Student: The target is a RelE/ParE family toxin from a type II toxin-antitoxin system of a Poribacteria bacterium. Its binding site spans a strand and the neighbouring helices, and we start from a 73-residue minibinder.

Target: MYELILTRNAERDLQRLDAKIQRQVRSKLERLCENCDEYPHQALKGPYKGKFKLPCGNYRAIYTYDKRTRTVEVTRIQHRSSVYERT

Starting binder: MSRALRAAERFLATGDYAYYRRAEREARRHGIEIPRRLIHSLILASGPDRTSPRAQRMKRRALRRVARHLGLA

The predicted pose of the binder on its target:
Amino acid sequence: MYELILTRNAERDLQRLDAKIQRQVRSKLERLCENCDEYPHQALKGPYKGKFKLPCGNYRAIYTYDKRTRTVEVTRIQHRSSVYERT
Amino acid sequence: MSRALRAAERFLATGDYAYYRRAEREARRHGIEIPRRLIHSLILASGPDRTSPRAQRMKRRALRRVARHLGLA
Repeated sequence: MYELILTRNAERDLQRLDAKIQRQVRSKLERLCENCDEYPHQALKGPYKGKFKLPCGNYRAIYTYDKRTRTVEVTRIQHRSSVYERT
Repeated sequence: MSRALRAAERFLATGDYAYYRRAEREARRHGIEIPRRLIHSLILASGPDRTSPRAQRMKRRALRRVARHLGLA
């Protein structure tokens, strides 16, 4: 199982969410950490190039992972409209 | 110091972030910073919906790591 790391911004993002949404995000992150080696990571482009998105209902967790340290680092948790405004 | 650990335990049970902030405050009163890695393991294990035997083991492990860091175990 990969270890979860949240940046301070991601911690604040998570804390601002309604409790129901927080539970959904934690569940998805647990699954990602448990299956990170095999997970079909969805790459982001533009200002988040080099990072990945984890869909959590109407929100997206923006993350990186590192196989050497076995860590998943979440940098932001944002509403999907914020991530997709460029379409 | 035991206040910090009790606050961490309450955070695990409830998922209420006020308790993890309280745990940090109580540890800092004794000059101790809880590593963020340990806080993040508490976050992942936290919540009243996590009641299975596996989830309870995750909570106990996370709490034990914090207790050891605080010098209580």

How do they meet?

Tutor: The binder's third helix lies against the target's strand around L4 to L6, while its second helix meets target E11, L14, Q15 and Q22. A binder loop and the fourth helix reach target R23, R26, E30 and E34. However plausible, all structures and binding effects here are computed, not measured.

Student: Does D49E reduce binding to the target?

Tutor: No, it increases predicted binding. Either acid at this loop position rests against target R23 and forms a salt bridge with R26, though glutamate's extra reach may ease that pairing. Binder R65 also gains a salt bridge to target E3. This design becomes the running best.

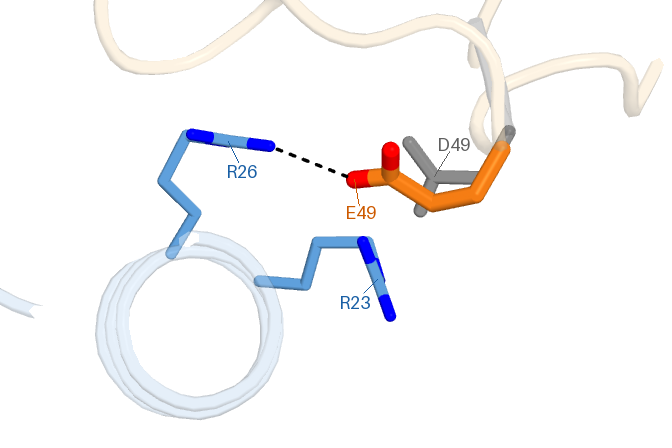
D49E beside target R23 and R26, with the old side chain gray, the new one orange and target residues blue. Only one of the repeated predictions is pictured each time, with dashes for its possible hydrogen bonds; a bond that most other predictions lack is treated as absent in the text.

Student: Where does Y17W/H40S land relative to the running best?

Tutor: Far above it in the predictions, so both replacements carry forward. In the second helix, Y17 lay against target Q15, whereas the larger W17 covers E11, L14 and Q15 and hydrogen-bonds to Q22. In the third helix, S40 keeps histidine's contact with target I5 and its hydrogen bond to the L6 backbone, giving up E11 and gaining L4. Binder Y20 and I43 also settle against target E11, and binder L44 against target R26. Neither replacement can take the credit alone.

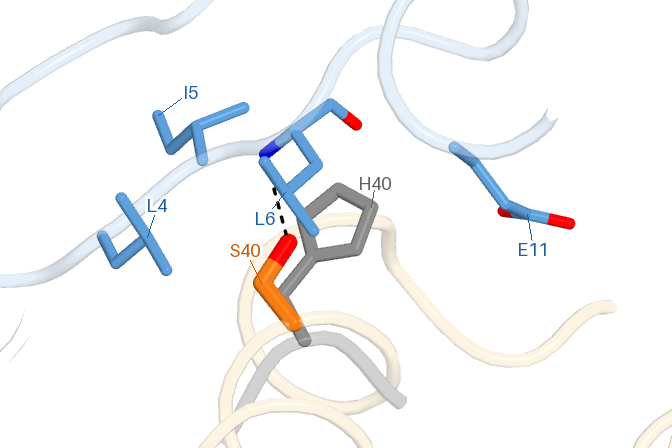
H40S with target L4, I5, L6 and E11.

Student: Does I43L sacrifice binding strength?

Tutor: Yes, predicted strength falls. In the third helix, I43 touches target L6 and E11, but leucine keeps only L6. The backbone of binder S46 also loses its hydrogen bond to target R26. These side chains are equal in size, so shape probably matters.

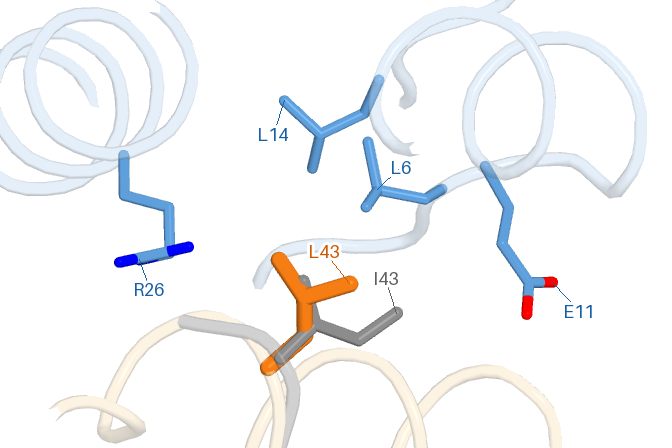
I43L among target L6, E11, L14 and R26.

Student: Would you expect L44A to destabilise the complex?

Tutor: Yes, it is likely destabilised. L44 extends from the third helix to target L4, R26 and E30. Alanine only grazes L4 and R26, and binder S40 loses contact with target L4. A methyl group seems too small to fill this space.

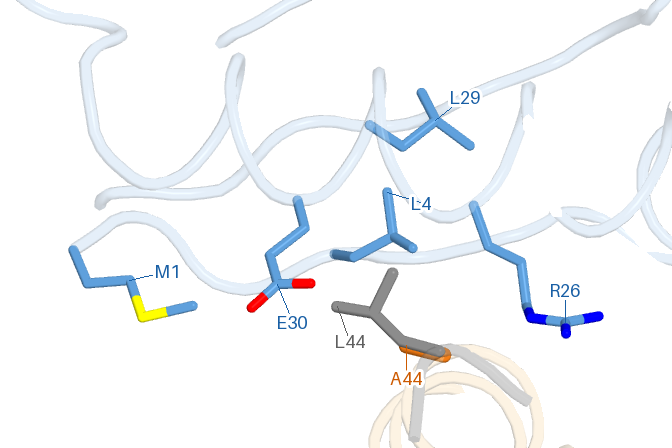
L44A with target L4, R26, L29 and E30.

Student: Does S40V reduce binding?

Tutor: Yes, predicted binding drops sharply. Serine sits against the target strand and hydrogen-bonds to the L6 backbone. Valine is branched and has no hydroxyl, so it may crowd the strand without satisfying it. This design has no reliable bound arrangement, so that remains an inference.

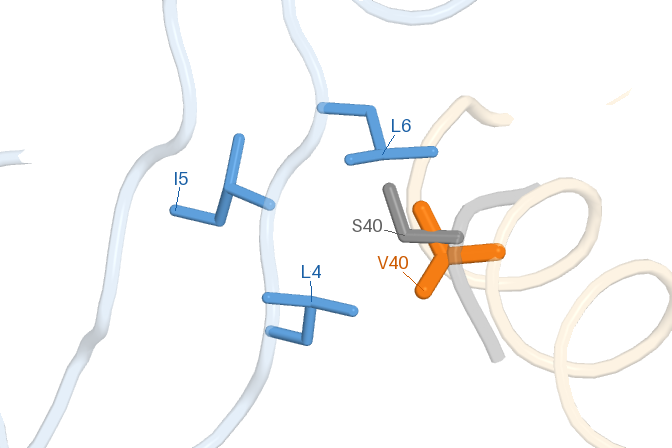
S40V beside target L4, I5 and L6.

Student: Where does L44V land against the running best?

Tutor: Below it, as modelled. Valine retains target L4 but loses leucine's contacts with R26 and E30. Being hydrophobic is apparently not enough when the side chain is too short to span from strand to helix.

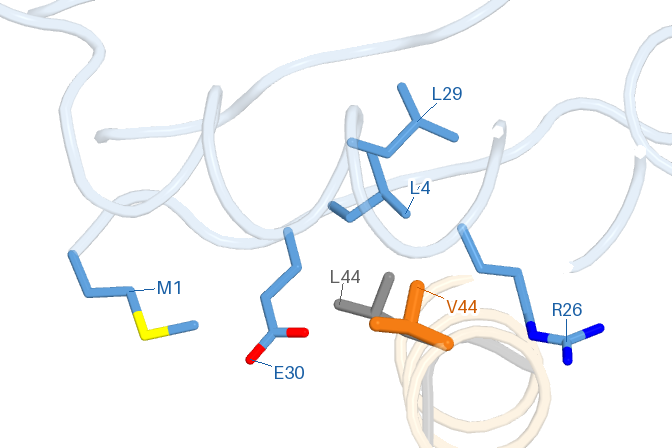
L44V with target L4, R26, L29 and E30.

Student: Does I43N sacrifice binding strength?

Tutor: Yes, computed strength is lost. Asparagine keeps target L6, loses E11 and adds hydrogen bonds to R26, while binder Y20 gains one to target R8. However, target R26 loses its links to binder S46 and E49. New polar contacts may bring little when they displace existing ones.

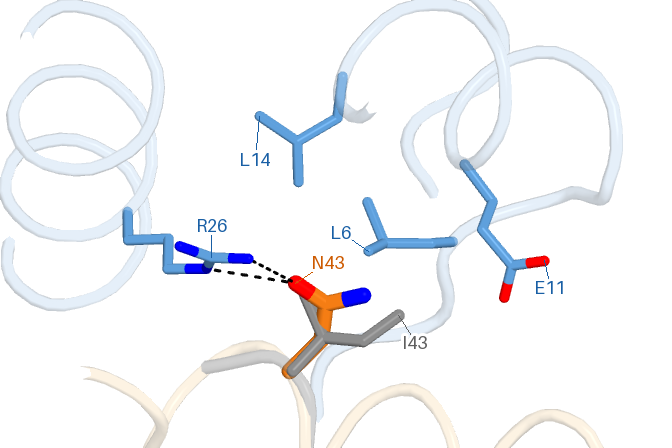
I43N among target L6, E11, L14 and R26.

Student: Would you expect E49N to destabilise the complex?

Tutor: Yes, it is likely less stable. The shorter, neutral asparagine loses the salt bridge to target R26 and hardly reaches R23, which probably loosens the loop's hold.

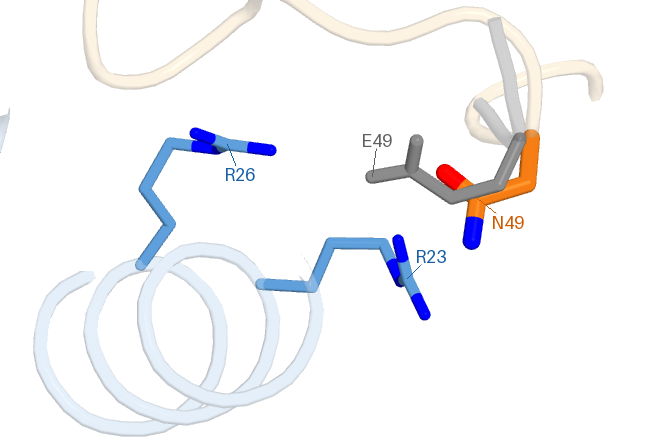
E49N beside target R23 and R26.

Student: Does S40V/L44Q reduce binding?

Tutor: Yes, by a large predicted margin, and the binder cannot be placed with confidence. Glutamine brings a polar group where leucine met target L4, R26 and E30. Yet S40V alone causes a large drop, so glutamine's share is unknown.

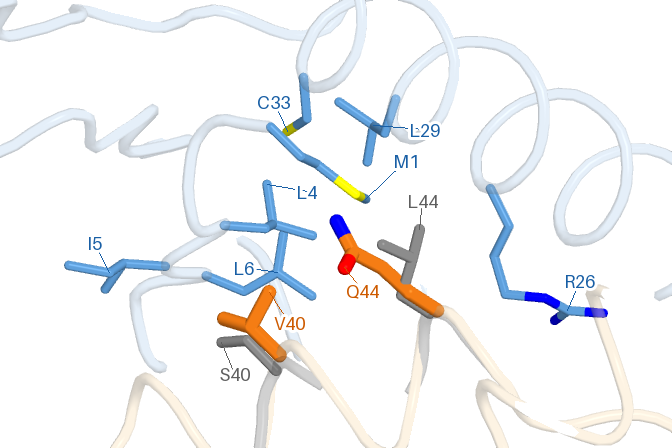
S40V/L44Q laid onto the earlier design's pose, with target L4, I5, L6, R26 and L29.

Student: Where does E49I land relative to the running best?

Tutor: Far below it in the predictions. Isoleucine still leans on target R23 but cannot form the salt bridge to R26. A branched, nonpolar side chain seems poorly suited to these arginines.

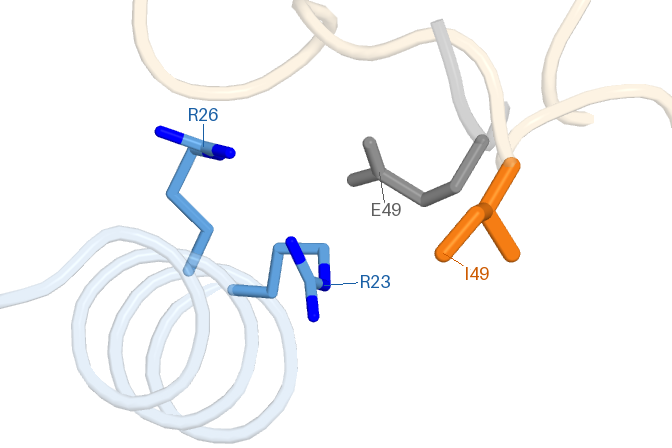
E49I beside target R23 and R26.

Student: Does R36W sacrifice binding strength?

Tutor: Yes, a great deal, as modelled. From the third helix, R36 hydrogen-bonds to the target's L6 backbone, lies against R8 despite their like charges, and forms a salt bridge with E11. Tryptophan makes no lasting contact. Binder R37 shifts from target E3 to L6, and binder L38 meets target I5, apparently without making up for arginine's polar links.

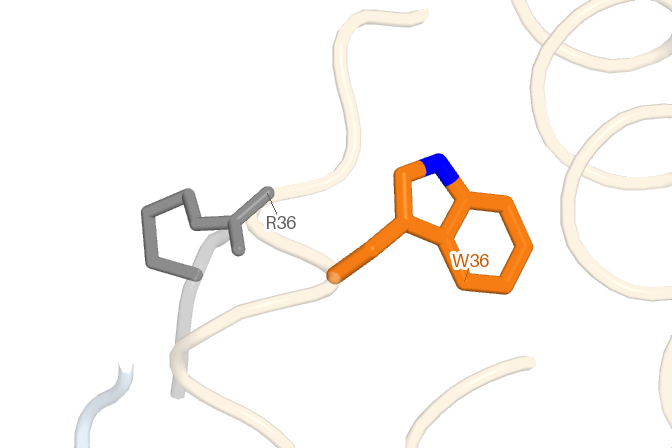
R36W with the old binder laid onto the new pose and no target residue near enough to draw.

Student: Would you expect R21K to destabilise the complex?

Tutor: No, stability likely stays about the same. R21, in the second helix, hydrogen-bonds to target Q15, which lysine only brushes. That bond appears to contribute little. The running best keeps arginine.

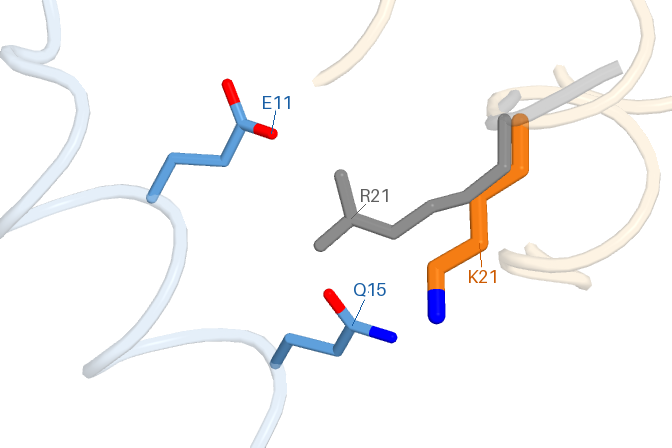
R21K with target E11 and Q15.

Student: Does W17L reduce binding?

Tutor: Yes, predicted binding falls steeply. Leucine retains target Q15 but loses E11, L14 and the hydrogen bond to Q22. This patch seems to favor tryptophan's broad ring and its NH donor.

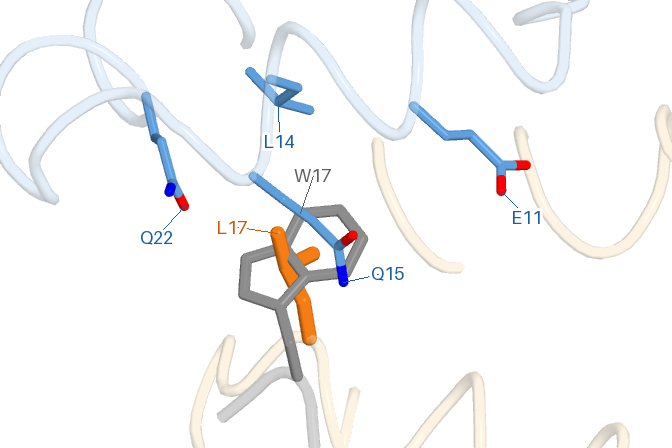
W17L with target E11, L14, Q15 and Q22.

Student: Where does I39L land against the running best?

Tutor: Above it, as computed, so it becomes the running best. In the third helix, I39 only skims target E11, and leucine has no persistent target contact. The contacts do not explain the gain.

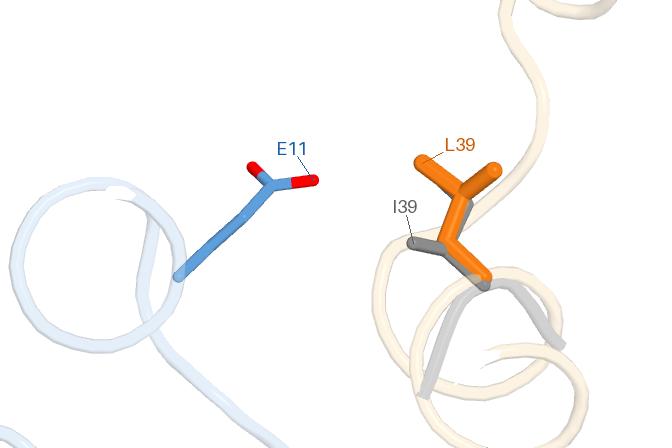
I39L near target E11.

Student: Does R37K sacrifice binding strength?

Tutor: No, predicted strength is about preserved. Both side chains reach from the third helix to target E3, and both are long and positive, which probably makes them interchangeable. R37 stays.

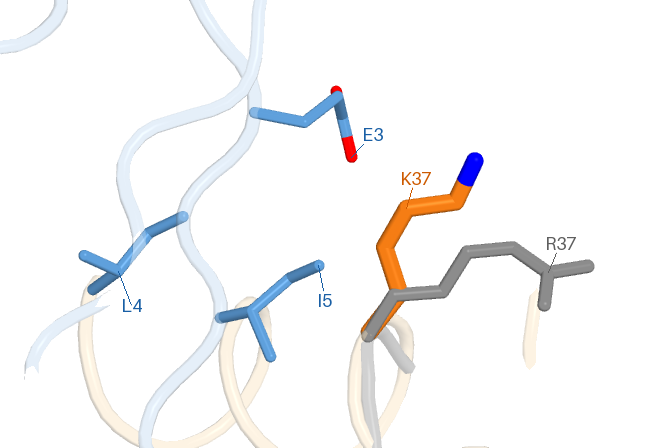
R37K beside target E3, L4 and I5.

Student: Would you expect Y20F/E49K to destabilise the complex?

Tutor: No, stability is likely little changed, and neither replacement is kept. In the second helix, F20 still touches target E11 but lacks tyrosine's hydrogen bond. K49 loses the salt bridge to target R26 and lies against the like-charged R23. So that bridge is not essential in this design. A long, flexible, charged side chain may suffice, or Y20F may offset a loss.

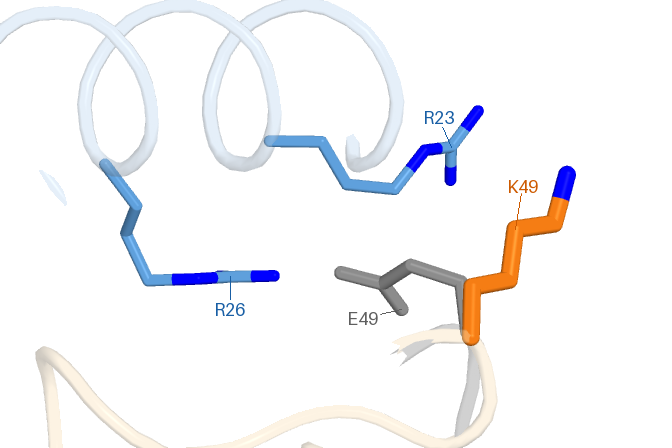
E49K beside target R23 and R26.

Student: Does A13E/A23L reduce binding?

Tutor: No, predicted binding holds. These positions, in the first and second helices, have no sustained target contact before or after, which fits the outcome. Both alanines stay.

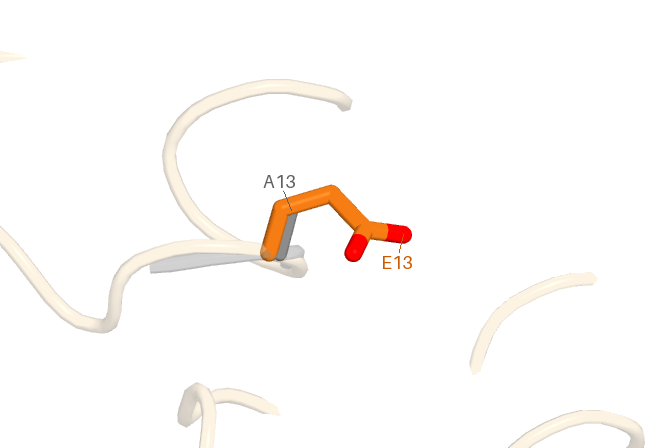
A13E, with no target residue near enough to draw.

Student: Where does R54H land relative to the running best?

Tutor: Roughly on par in the predictions, and R54 stays. This fourth-helix arginine forms salt bridges with target E30 and E34, while histidine hydrogen-bonds to E30. A polar contact may be enough here.

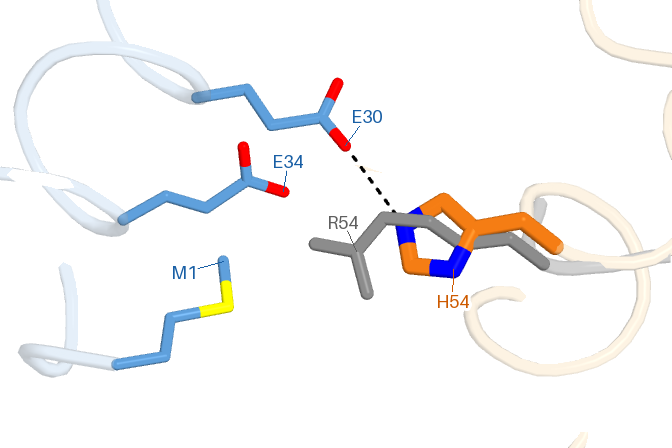
R54H with target M1, E30 and E34.

Student: Does L44F/R50Y sacrifice binding strength?

Tutor: Yes, the predicted loss is large. F44 touches target L4, R26, L29 and E30, as leucine does in the running best, and adds a backbone hydrogen bond to R26. In the loop, Y50 trades arginine's salt bridge with target E30 for contact with R23 and R26. Binder E49 switches its salt bridge from target R26 to R23, and binder M58 loses target E30. Crowding or the altered charge pairing could be responsible, but the replacements cannot be judged separately.

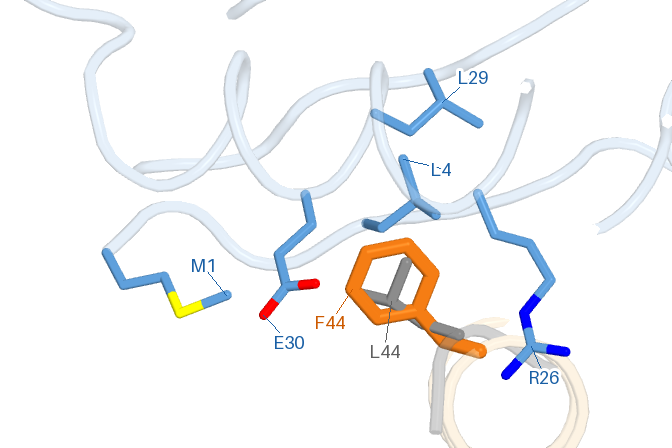
L44F with target L4, R26, L29 and E30.

Student: Which design is best overall?

Tutor: The one carrying Y17W/I39L/H40S/D49E. It is predicted to bind far better than the start, with a confidently modelled interface.

Its sequence is: MSRALRAAERFLATGDWAYYRRAEREARRHGIEIPRRLLSSLILASGPERTSPRAQRMKRRALRRVARHLGLA

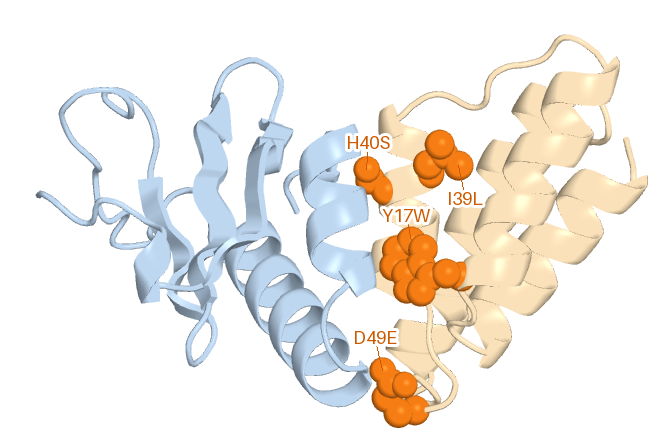
The whole final complex, with the target pale blue, the binder pale orange and side chains that differ from the start as orange spheres.

Student: What does this target want from a binder?

Tutor: The predictions favor a broad aromatic W17 against target L14, Q15 and Q22. Along the strand, they favor R36 and a small, polar S40, both hydrogen-bonded to the target's L6 backbone, with the arginine also pairing with target E11. Hydrophobic shape and reach appear to matter for I43 against target L6, and for L44 between target L4 and the helix bearing R26. Leucine is preferred at binder position 39, for unclear reasons. In the loop, E49 suits target R23 and R26, although lysine is tolerated alongside Y20F. Binder positions 21, 37 and 54 accept the polar alternatives tried.

On the binder, the predictions argue against leucine at 17, tryptophan at 36, valine at 40, leucine or asparagine at 43, shorter side chains at 44, asparagine or isoleucine at 49, and the combination L44F/R50Y.